# An antibody Fv against a mandelate racemase family protein

The target was the mandelate racemase/muconate lactonizing enzyme N-terminal domain-containing protein from a Dehalococcoidia bacterium.

Target sequence: MKIASVKAVYPKYENTVPSWRTHLWQIVVRIETDTGQTGWGFGGGGKAAVEIVNGHFSEILVGRPLNSLSDISEIWDYLYTESIPYGRKGIAIMALSGIDLSLYDILGKAEKKTSS

Starting Fv, numbered sequentially along each chain: VH: EVQLQESGPSLVKPSQTLSLTCSVTGDSMNIYSWSWIRKFPGNKLEYMGYIKVNGNANYHPSLKSRISITRDTSKNQYYLQLNSVTTEDTATYYCASRNLKVWGAGTTVTVSS VL: DIVLTQSPATLSVTPGDSVSLSCRASQSVGDYLHWYQQKSHESPRLLIKYADVLMSGIPSRFSGSGSGTDFTLSINSVETEDFGMYFCQQSRSFPYTFGGGTKLEIK

Folding the sequences together gives this model.
Amino acid sequence: MKIASVKAVYPKYENTVPSWRTHLWQIVVRIETDTGQTGWGFGGGGKAAVEIVNGHFSEILVGRPLNSLSDISEIWDYLYTESIPYGRKGIAIMALSGIDLSLYDILGKAEKKTSS
Amino acid sequence: EVQLQESGPSLVKPSQTLSLTCSVTGDSMNIYSWSWIRKFPGNKLEYMGYIKVNGNANYHPSLKSRISITRDTSKNQYYLQLNSVTTEDTATYYCASRNLKVWGAGTTVTVSS
Amino acid sequence: DIVLTQSPATLSVTPGDSVSLSCRASQSVGDYLHWYQQKSHESPRLLIKYADVLMSGIPSRFSGSGSGTDFTLSINSVETEDFGMYFCQQSRSFPYTFGGGTKLEIK
């Protein structure tokens, strides 16, 4: 299977008191494959991280193979390298964590289907 | 939108160092790893290596003893140095993105006495 | 190094013919195989990434298939602008390697 779409959103946080943490709250990453599998992952970095995922990382990810753990490792290494201009341990790494979790979620779902 | 252009000498003598520059222009925010490829007479292509934005490079094992790829982010340029050239290094040299989506126009280098 | 063997070396066709170009890897590259076109006096152009993903701006008459060791580039109804060299390239294992090329020429 191959990655067909990648989208991140910053969920609306109702009834929260504004703080420095509300600007860096979790993002939700949704990845879909060409076979119809969907994966979800939580990342961080707030609205800035959403823009990194939707604008930059999405272009890199669409079309890439996703069939094994080695494919996830390839994606991580590639995106980690391409994220260095944003800062090595900053908001971009929080976004990348959301992508990584989404990819693992897809592989876990695909493995359960084949094991039945 | 992103453009790559090779520059450097077209003729190099055997045993000398071949030095090429790749200038990157346009919107390059989405491309941070850069490569050198060469095409020999007879249409054989070789991926020589690439450099990451952190300065780390991976080189083709056959070239590792004499190749260097470096960059200058302030000039938006990256460089190829190939030491101790022979006539077998005669080729067209391309700079390109690591994923080979964006290519320069190519520059032909002849190694001859 | 992973050796990519392209066949045929030359393919002579008339415009309107449909053709298939073969690339065989010496060991599995999964889906990490890409196809390039190079016309005379031009740089290579990426047509297909990851075996079967058509690049934006490439005509839909181009398609790719295969996985592992055997890959095919297909051109449905060849046009005069399609003549030139075609290369496969693997990105599974460094050093990344190219096939020897297939020349598509007018007959």
């Amino acid at each position: 299977m191959k990655i067909a779409s990648v989208k991140a959103v910053y969920p609306k946080y109702e009834n929260t008191v504004p703080s420095w943490r509300t600007h860096l709250w979790q993002i939700v990453v949704r990845i879909e494959t060409d076979t119809g599998q969907t994966g979800w992952g939580f990342g961080g970095g707030g609205k800035a991280a959403v823009e990194i995922v939707n604008g930059h990382f999405s272009e890199i990810l669409v079309g890439r193979p996703l069939n094994s753990l080695s494919d996830i490792s390839e994606i991580w290494d590639y995106l980690y390298t391409e994220s260095i201009p944003y800062g090595r341990k900053g908001i971009a790494i929080m976004a990348l964590s959301g992508i990584d979790l989404s990819l693992y979620d897809i592989l876990g779902k695909a493995e359960k289907k084949t094991s039945s | 939108e992103v453009q790559l252009q090779e520059s450097g000498p077209s003729l190099v003598k055997p045993s000398q160092t071949l030095s090429l520059t790749c200038s990157v222009t346009g919107d390059s925010m989405n491309i941070y790893s850069w490569s050198w490829i060469r095409k020999f007479p007879g249409n054989k292509l070789e991926y020589m290596g690439y450099i990451k934005v952190n300065g780390n490079a991976n080189y083709h094992p056959s070239l590792k003893s004499r190749i260097s790829i470096t960059r200058d982010t302030s000039k938006n340029q990256y460089y190829l140095q190939l030491n101790s050239v022979t006539t077998e290094d005669t080729a067209t040299y391309y700079c390109a993105s690591r994923n080979l989506k964006v290519w320069g126009a190519g520059t032909t280098v002849t190694v001859s006495s | 190094d992973i050796v990519l063997t392209q066949s045929p070396a030359t393919l002579s066709v008339t415009p309107g013919d449909s053709v298939s170009l073969s690339c065989r890897a010496s060991q599995s590259v999964g889906d990490y195989l890409h196809w390039y076109q190079q016309k005379s006096h031009e740089s290579p152009r990426l047509l297909i990434k990851y075996a079967d993903v058509l690049m934006s701006g490439i005509p839909s008459r181009f398609s790719g298939s295969g996985s592992g060791t055997d890959f095919t580039l297909s051109i449905n109804s060849v046009e005069t602008e399609d003549f030139g060299m075609y290369f496969c390239q693997q990105s599974r294992s460094f050093p990344y390697t190219f096939g020897g090329g297939t020349k598509l020429e007018i007959k």

All structures and binding outcomes here are computer predictions, not measurements.

## Step 1: heavy-chain Tyr32Trp and Ser33Ala

In CDR-H1, Tyr32 grazed the target's His56 and Glu82, and Ser33 hydrogen-bonded to Glu82. With tryptophan and alanine in their places, predicted affinity was about the same, and the parent sequence, the best so far, was kept.

The Fv bound differently, however. Trp32 lay against the target's Arg64, Glu74, Ile75 and Tyr78, while Ala33 had no lasting contact. The new packing may have offset the lost hydrogen bond.

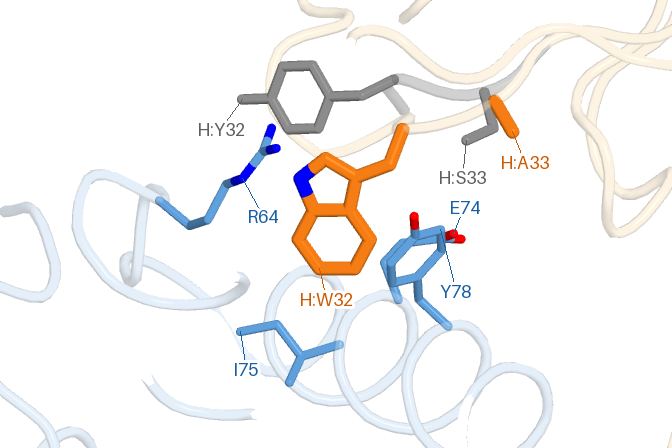
Heavy-chain Tyr32Trp and Ser33Ala with the old binder overlaid on the new pose, showing old side chains in gray, new ones in orange and target Arg64, Glu74, Ile75 and Tyr78 in blue. These views use one predicted model apiece and draw its polar contacts as dashes; the description keeps to bonds found in a majority of the models.

## Step 2: heavy-chain Tyr32Trp, light-chain Asp31Phe

The same tryptophan was paired with a change at light-chain Asp31 in CDR-L1, which touched the target's Pro65 and formed a salt bridge with its Lys2. Predicted affinity was far lower.

No reliable binding mode emerged. Phenylalanine put a bulky, uncharged ring beside a lysine, a plausible cost, though the tryptophan may have contributed.

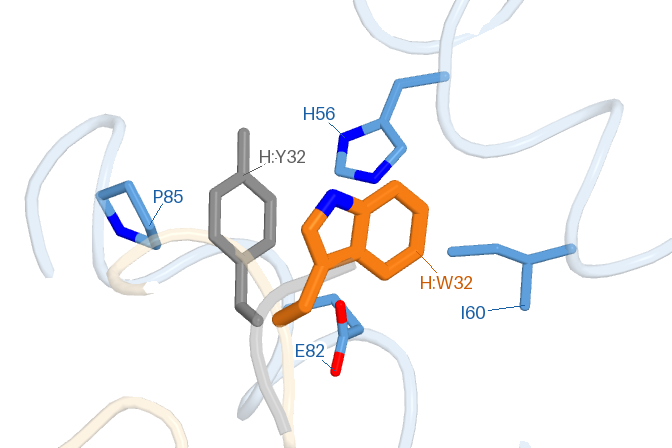
Heavy-chain Tyr32Trp overlaid on the earlier pose, with target His56, Ile60, Glu82 and Pro85.

## Step 3: heavy-chain Ser33Leu, light-chain Arg92His

Heavy-chain Ser33 supplied the hydrogen bond to target Glu82, while light-chain Arg92 in CDR-L3 only brushed target Ser70, Asp71 and Glu74. The pair of changes gave a lower predicted affinity.

The Fv could not be placed with confidence. Leucine has no hydroxyl to offer, and histidine carries less positive charge near two acidic residues, so either could have been responsible.

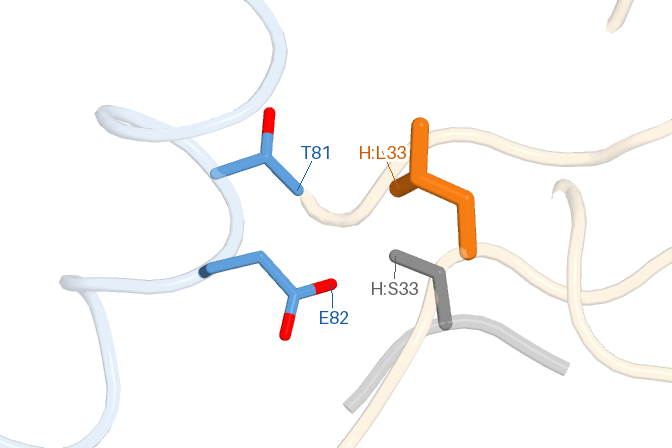
Heavy-chain Ser33Leu with target Thr81 and Glu82.

## Step 4: heavy-chain Asn30Ser and Val53Ser

Asn30 in CDR-H1 had no persistent contact, and Val53 in CDR-H2 rested on the target's Pro85. Predicted affinity fell when both became serine.

The resulting complex was too uncertain for its contacts to explain the drop.

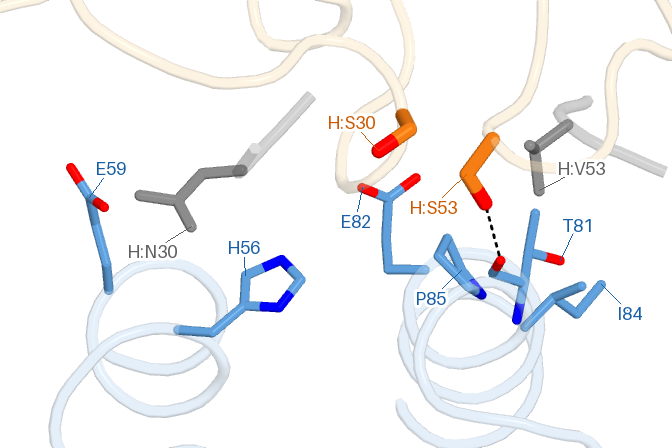
Heavy-chain Val53Ser and Asn30Ser with target His56, Glu59, Thr81, Glu82, Ile84 and Pro85.

## Step 5: heavy-chain Asn30Ser and Lys52Arg

Asn30Ser was next combined with a change at CDR-H2 Lys52, which lay against the target's Thr81. This variant also had lower predicted affinity and no dependable pose.

Arginine kept the charge, but its broader tip may have fitted poorly. The serine was an equally possible cause.

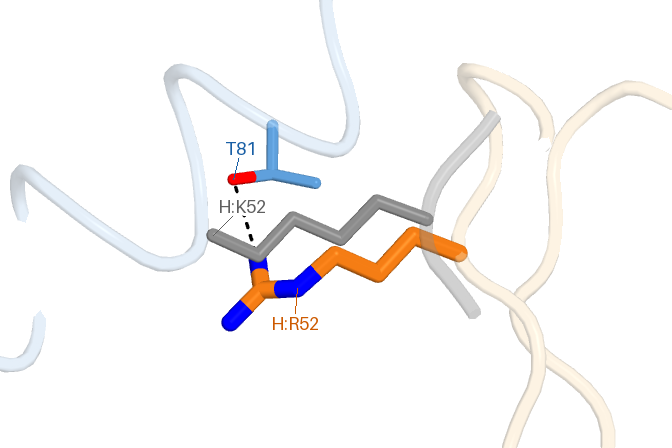
Heavy-chain Lys52Arg with target Thr81.

## Step 6: heavy-chain Ser33Thr, light-chain Asp31Leu

Both original residues made polar contacts, heavy-chain Ser33 with target Glu82 and light-chain Asp31 with target Lys2. Replacing them lowered predicted affinity.

The binding mode was unresolved. Threonine retains a hydroxyl but adds a methyl group, and leucine is nonpolar, so crowding or a poor match to polar neighbours may have mattered.

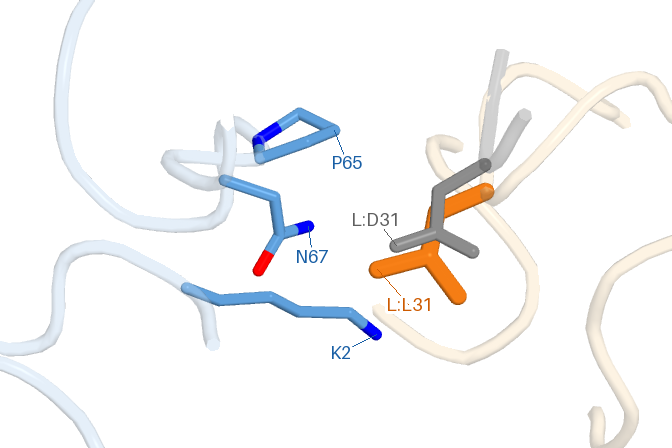
Light-chain Asp31Leu with target Lys2, Pro65 and Asn67.

## Step 7: heavy-chain Val53Ser, light-chain Asp31Ser

Serines replaced heavy-chain Val53, on target Pro85, and light-chain Asp31, beside target Lys2 and Pro65. Predicted affinity was essentially unchanged, and the parent sequence stayed.

Heavy-chain Ser53 still touched Pro85 and added a hydrogen bond to the backbone of target Thr81. Light-chain Ser31 kept Pro65 but lost Lys2. The salt bridge thus appeared dispensable, at least with a small polar replacement and a new bond elsewhere.

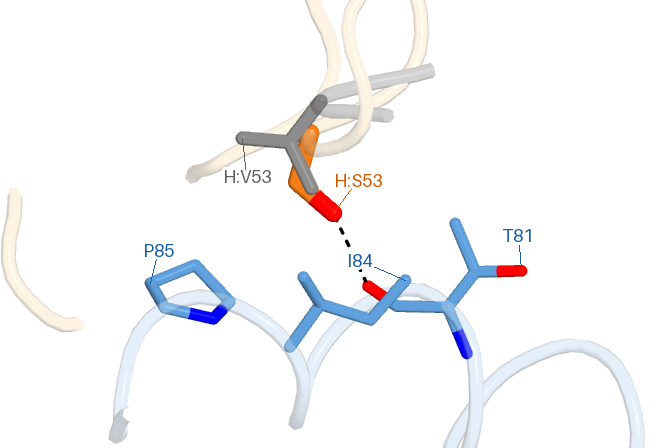
Heavy-chain Val53Ser with target Thr81, Ile84 and Pro85.

## Step 8: heavy-chain Tyr32Asn

This step changed only Tyr32, which lightly touched the target's His56 and Glu82. Predicted affinity was lower, and no clear pose was found.

The position therefore mattered despite its faint contacts. Asparagine may have been too short to reach the target or support the loop.

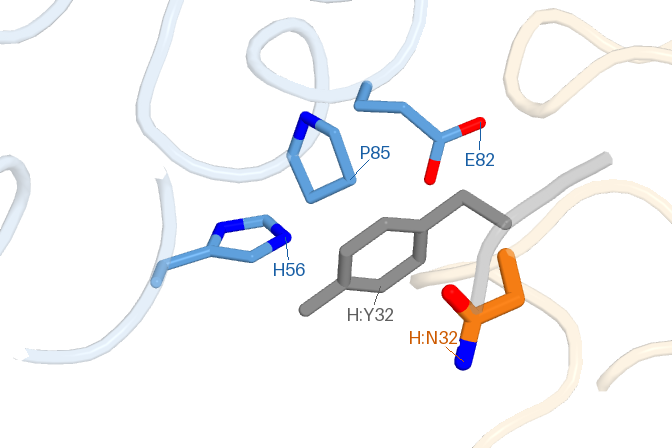
Heavy-chain Tyr32Asn with target His56, Glu82 and Pro85.

## Step 9: heavy-chain Asn30Ser and Val53Met

Asn30, without a stable partner, again became serine, while methionine replaced Val53 against the target's Pro85. The result was lower predicted affinity, with an uncertain pose.

Methionine may have been too long here. However, all three variants carrying Asn30Ser had lost ground, whereas Val53Ser had been tolerated without it, casting suspicion on the shared change.

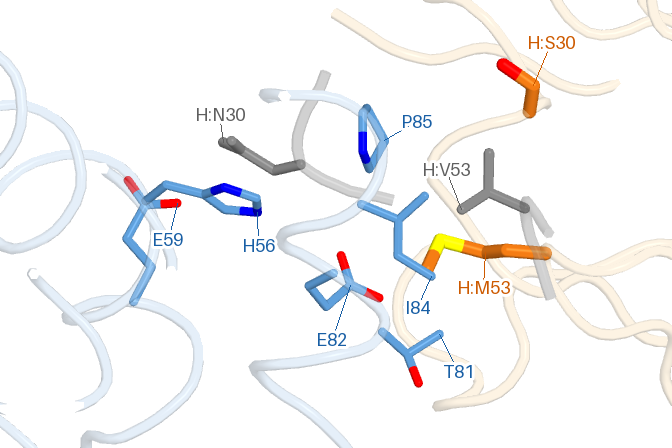
Heavy-chain Val53Met and Asn30Ser with target His56, Glu59, Thr81, Glu82, Ile84 and Pro85.

## Step 10: heavy-chain Val53Gly and Asn99Glu

Val53 sat on the target's Pro85, and Asn99 in CDR-H3 just reached its Tyr78. With both changes, predicted affinity was higher, and this variant became the parent sequence.

Glu99 formed a salt bridge with target Arg64 and packed against Tyr78, while Gly53 only skimmed target Thr81 and Ile84. Heavy-chain Asn30 gained hydrogen bonds to the target's Gly55 backbone and His56. The new charge pair was an appealing explanation, but glycine may also have let the loops settle differently.

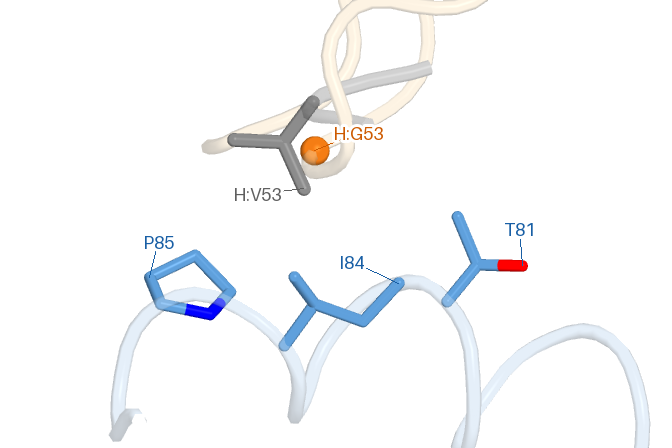
Heavy-chain Val53Gly with target Thr81, Ile84 and Pro85.

## Step 11: light-chain Asp31His and Tyr32Asn

In the new parent sequence, both CDR-L1 residues touched the target's Pro65. Asp31 also contacted its Lys2, and Tyr32 hydrogen-bonded to its Asp71. Predicted affinity dropped sharply with the two changes.

No convincing complex formed. Asparagine probably could not replace a ring that covered proline while extending a hydroxyl to aspartate, and histidine may have been too bulky at position 31.

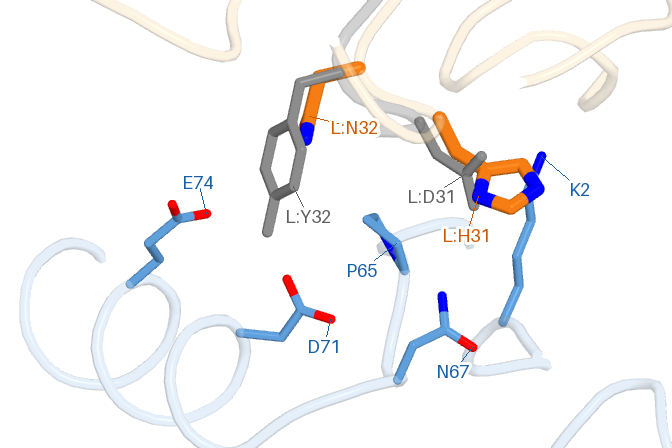
Light-chain Asp31His and Tyr32Asn with target Lys2, Pro65, Asn67, Asp71 and Glu74.

## Step 12: heavy-chain Arg98His, light-chain Arg92Tyr

Heavy-chain Arg98 in CDR-H3 lay along target Tyr78, and light-chain Arg92 made marginal contact with target Ser70. This combination had much lower predicted affinity and no trustworthy pose.

Removing two positive charges facing a largely acidic surface was a likely cause, although their separate effects were unknown.

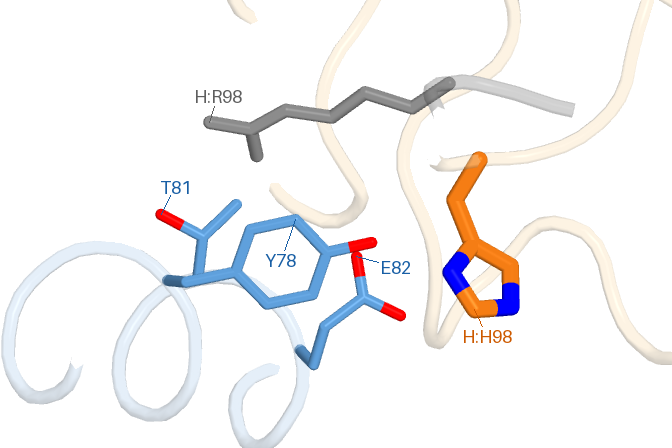
Heavy-chain Arg98His overlaid on the earlier pose, with target Tyr78, Thr81 and Glu82.

## Step 13: heavy-chain Tyr32Arg and Lys52Leu

Tyr32 by now packed against the target's His56 and Pro85, and Lys52 against its Thr81. Predicted affinity rose, and both changes entered the parent sequence.

Arg32 formed a salt bridge with target Glu59, and Leu52 kept the Thr81 contact. Heavy-chain Arg98 gained a salt bridge to target Glu82, while heavy-chain Asn30 lost its contacts with Gly55 and His56. Arginine plausibly offered the reach and charge that asparagine had lacked, and leucine may have suited threonine's methyl group. Neither change was tested alone.

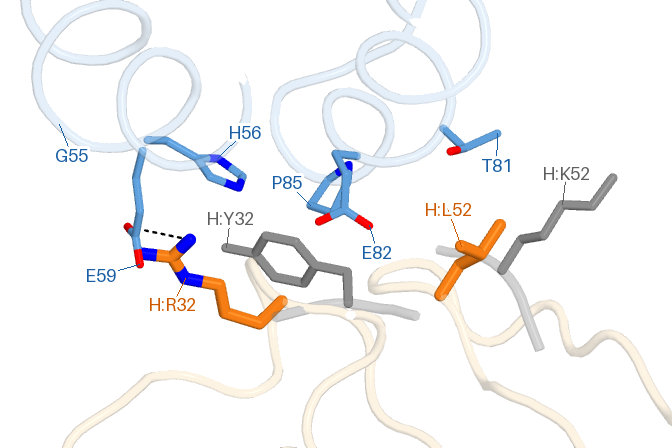
Heavy-chain Tyr32Arg and Lys52Leu with target Gly55, His56, Glu59, Thr81, Glu82 and Pro85.

## Step 14: heavy-chain Ser33Ala, light-chain Tyr50Ile

Heavy-chain Ser33 still bonded to target Glu82. Light-chain Tyr50 in CDR-L2 packed against target Lys2, Gly63, Arg64 and Pro65, hydrogen-bonding to Arg64 and, through its own backbone, to Lys2. Changing both left predicted affinity far lower.

The Fv shifted to another pose, with Ala33 on target Tyr104 and Ile50 on target Glu74. Losing the well-connected tyrosine was probably the larger cost, since Ser33Ala had been tolerated in step 1, albeit alongside tryptophan and in an altered pose.

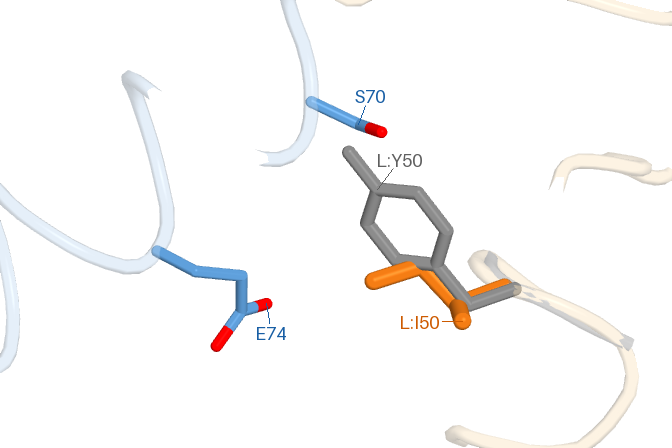
Light-chain Tyr50Ile with the old binder overlaid on the new pose, showing target Ser70 and Glu74.

## Step 15: heavy-chain Asn54Ser

Asn54 in CDR-H2 leaned on the target's Ile84. Serine gave a higher predicted affinity and was carried forward.

Ser54 kept that contact, and distant light-chain Asp31 gained a hydrogen bond to target Asn67. A smaller side chain may have eased the fit, but the local contacts did not explain the gain.

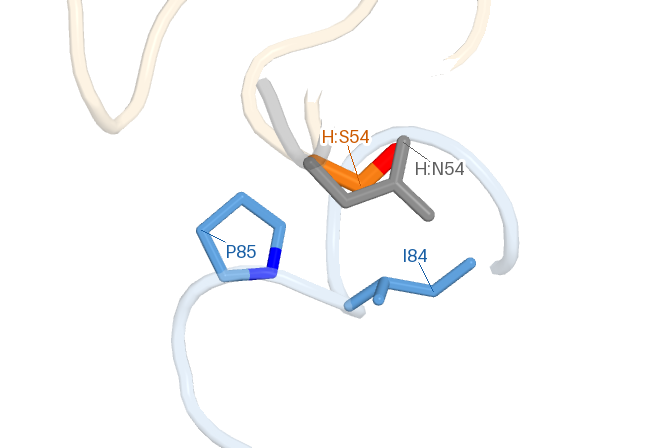
Heavy-chain Asn54Ser with target Ile84 and Pro85.

## The final design

The best design carried heavy-chain Tyr32Arg, Lys52Leu, Val53Gly, Asn54Ser and Asn99Glu, with the light chain unchanged. Its predicted affinity was far higher than at the start, and its interface was modelled with moderate confidence.

Final sequence: VH: EVQLQESGPSLVKPSQTLSLTCSVTGDSMNIRSWSWIRKFPGNKLEYMGYILGSGNANYHPSLKSRISITRDTSKNQYYLQLNSVTTEDTATYYCASRELKVWGAGTTVTVSS VL: DIVLTQSPATLSVTPGDSVSLSCRASQSVGDYLHWYQQKSHESPRLLIKYADVLMSGIPSRFSGSGSGTDFTLSINSVETEDFGMYFCQQSRSFPYTFGGGTKLEIK

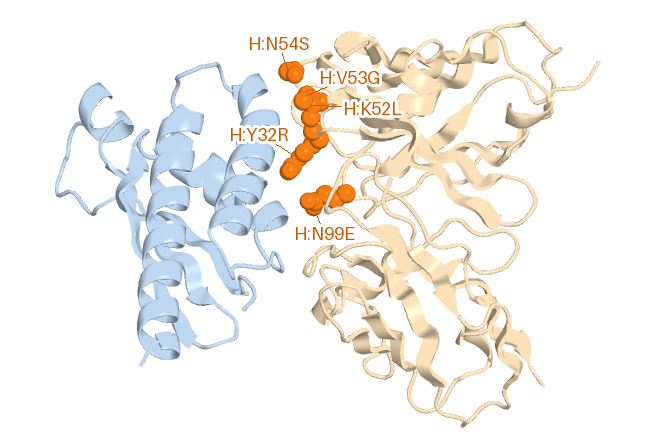
The final complex, with the target in pale blue, the binder in pale orange and side chains that differ from the start as orange spheres.

## What this target wants from a binder

The predictions favored long, charged heavy-chain residues matched to the target's charges: Arg32 for Glu59, Arg98 for Glu82 and Glu99 for Arg64, with the latter two also packing on target Tyr78. Heavy-chain Ser33 added a small hydrogen-bond donor for Glu82. Facing the target's Thr81, Ile84 and Pro85, the preferred CDR-H2 had leucine at position 52 and small residues at 53 and 54.

On the light chain, the predictions favored keeping Tyr32 and Tyr50, which packed around target Pro65 and hydrogen-bonded to target Asp71 and Arg64, respectively. Light-chain position 31 appeared to suit a small polar residue. Light-chain Asp52 paired with target Lys2 and light-chain Lys49 bonded to the target's Val62 backbone, though neither was varied.

Predicted affinity was lower in variants with bulk at light-chain 31 or heavy-chain 33, serine at heavy-chain 30, or replacements for the two light-chain tyrosines, heavy-chain Arg98 or light-chain Arg92. These warnings all came from paired changes, so they remain tentative. The one loss traced to a single change argued against shortening heavy-chain 32 to asparagine.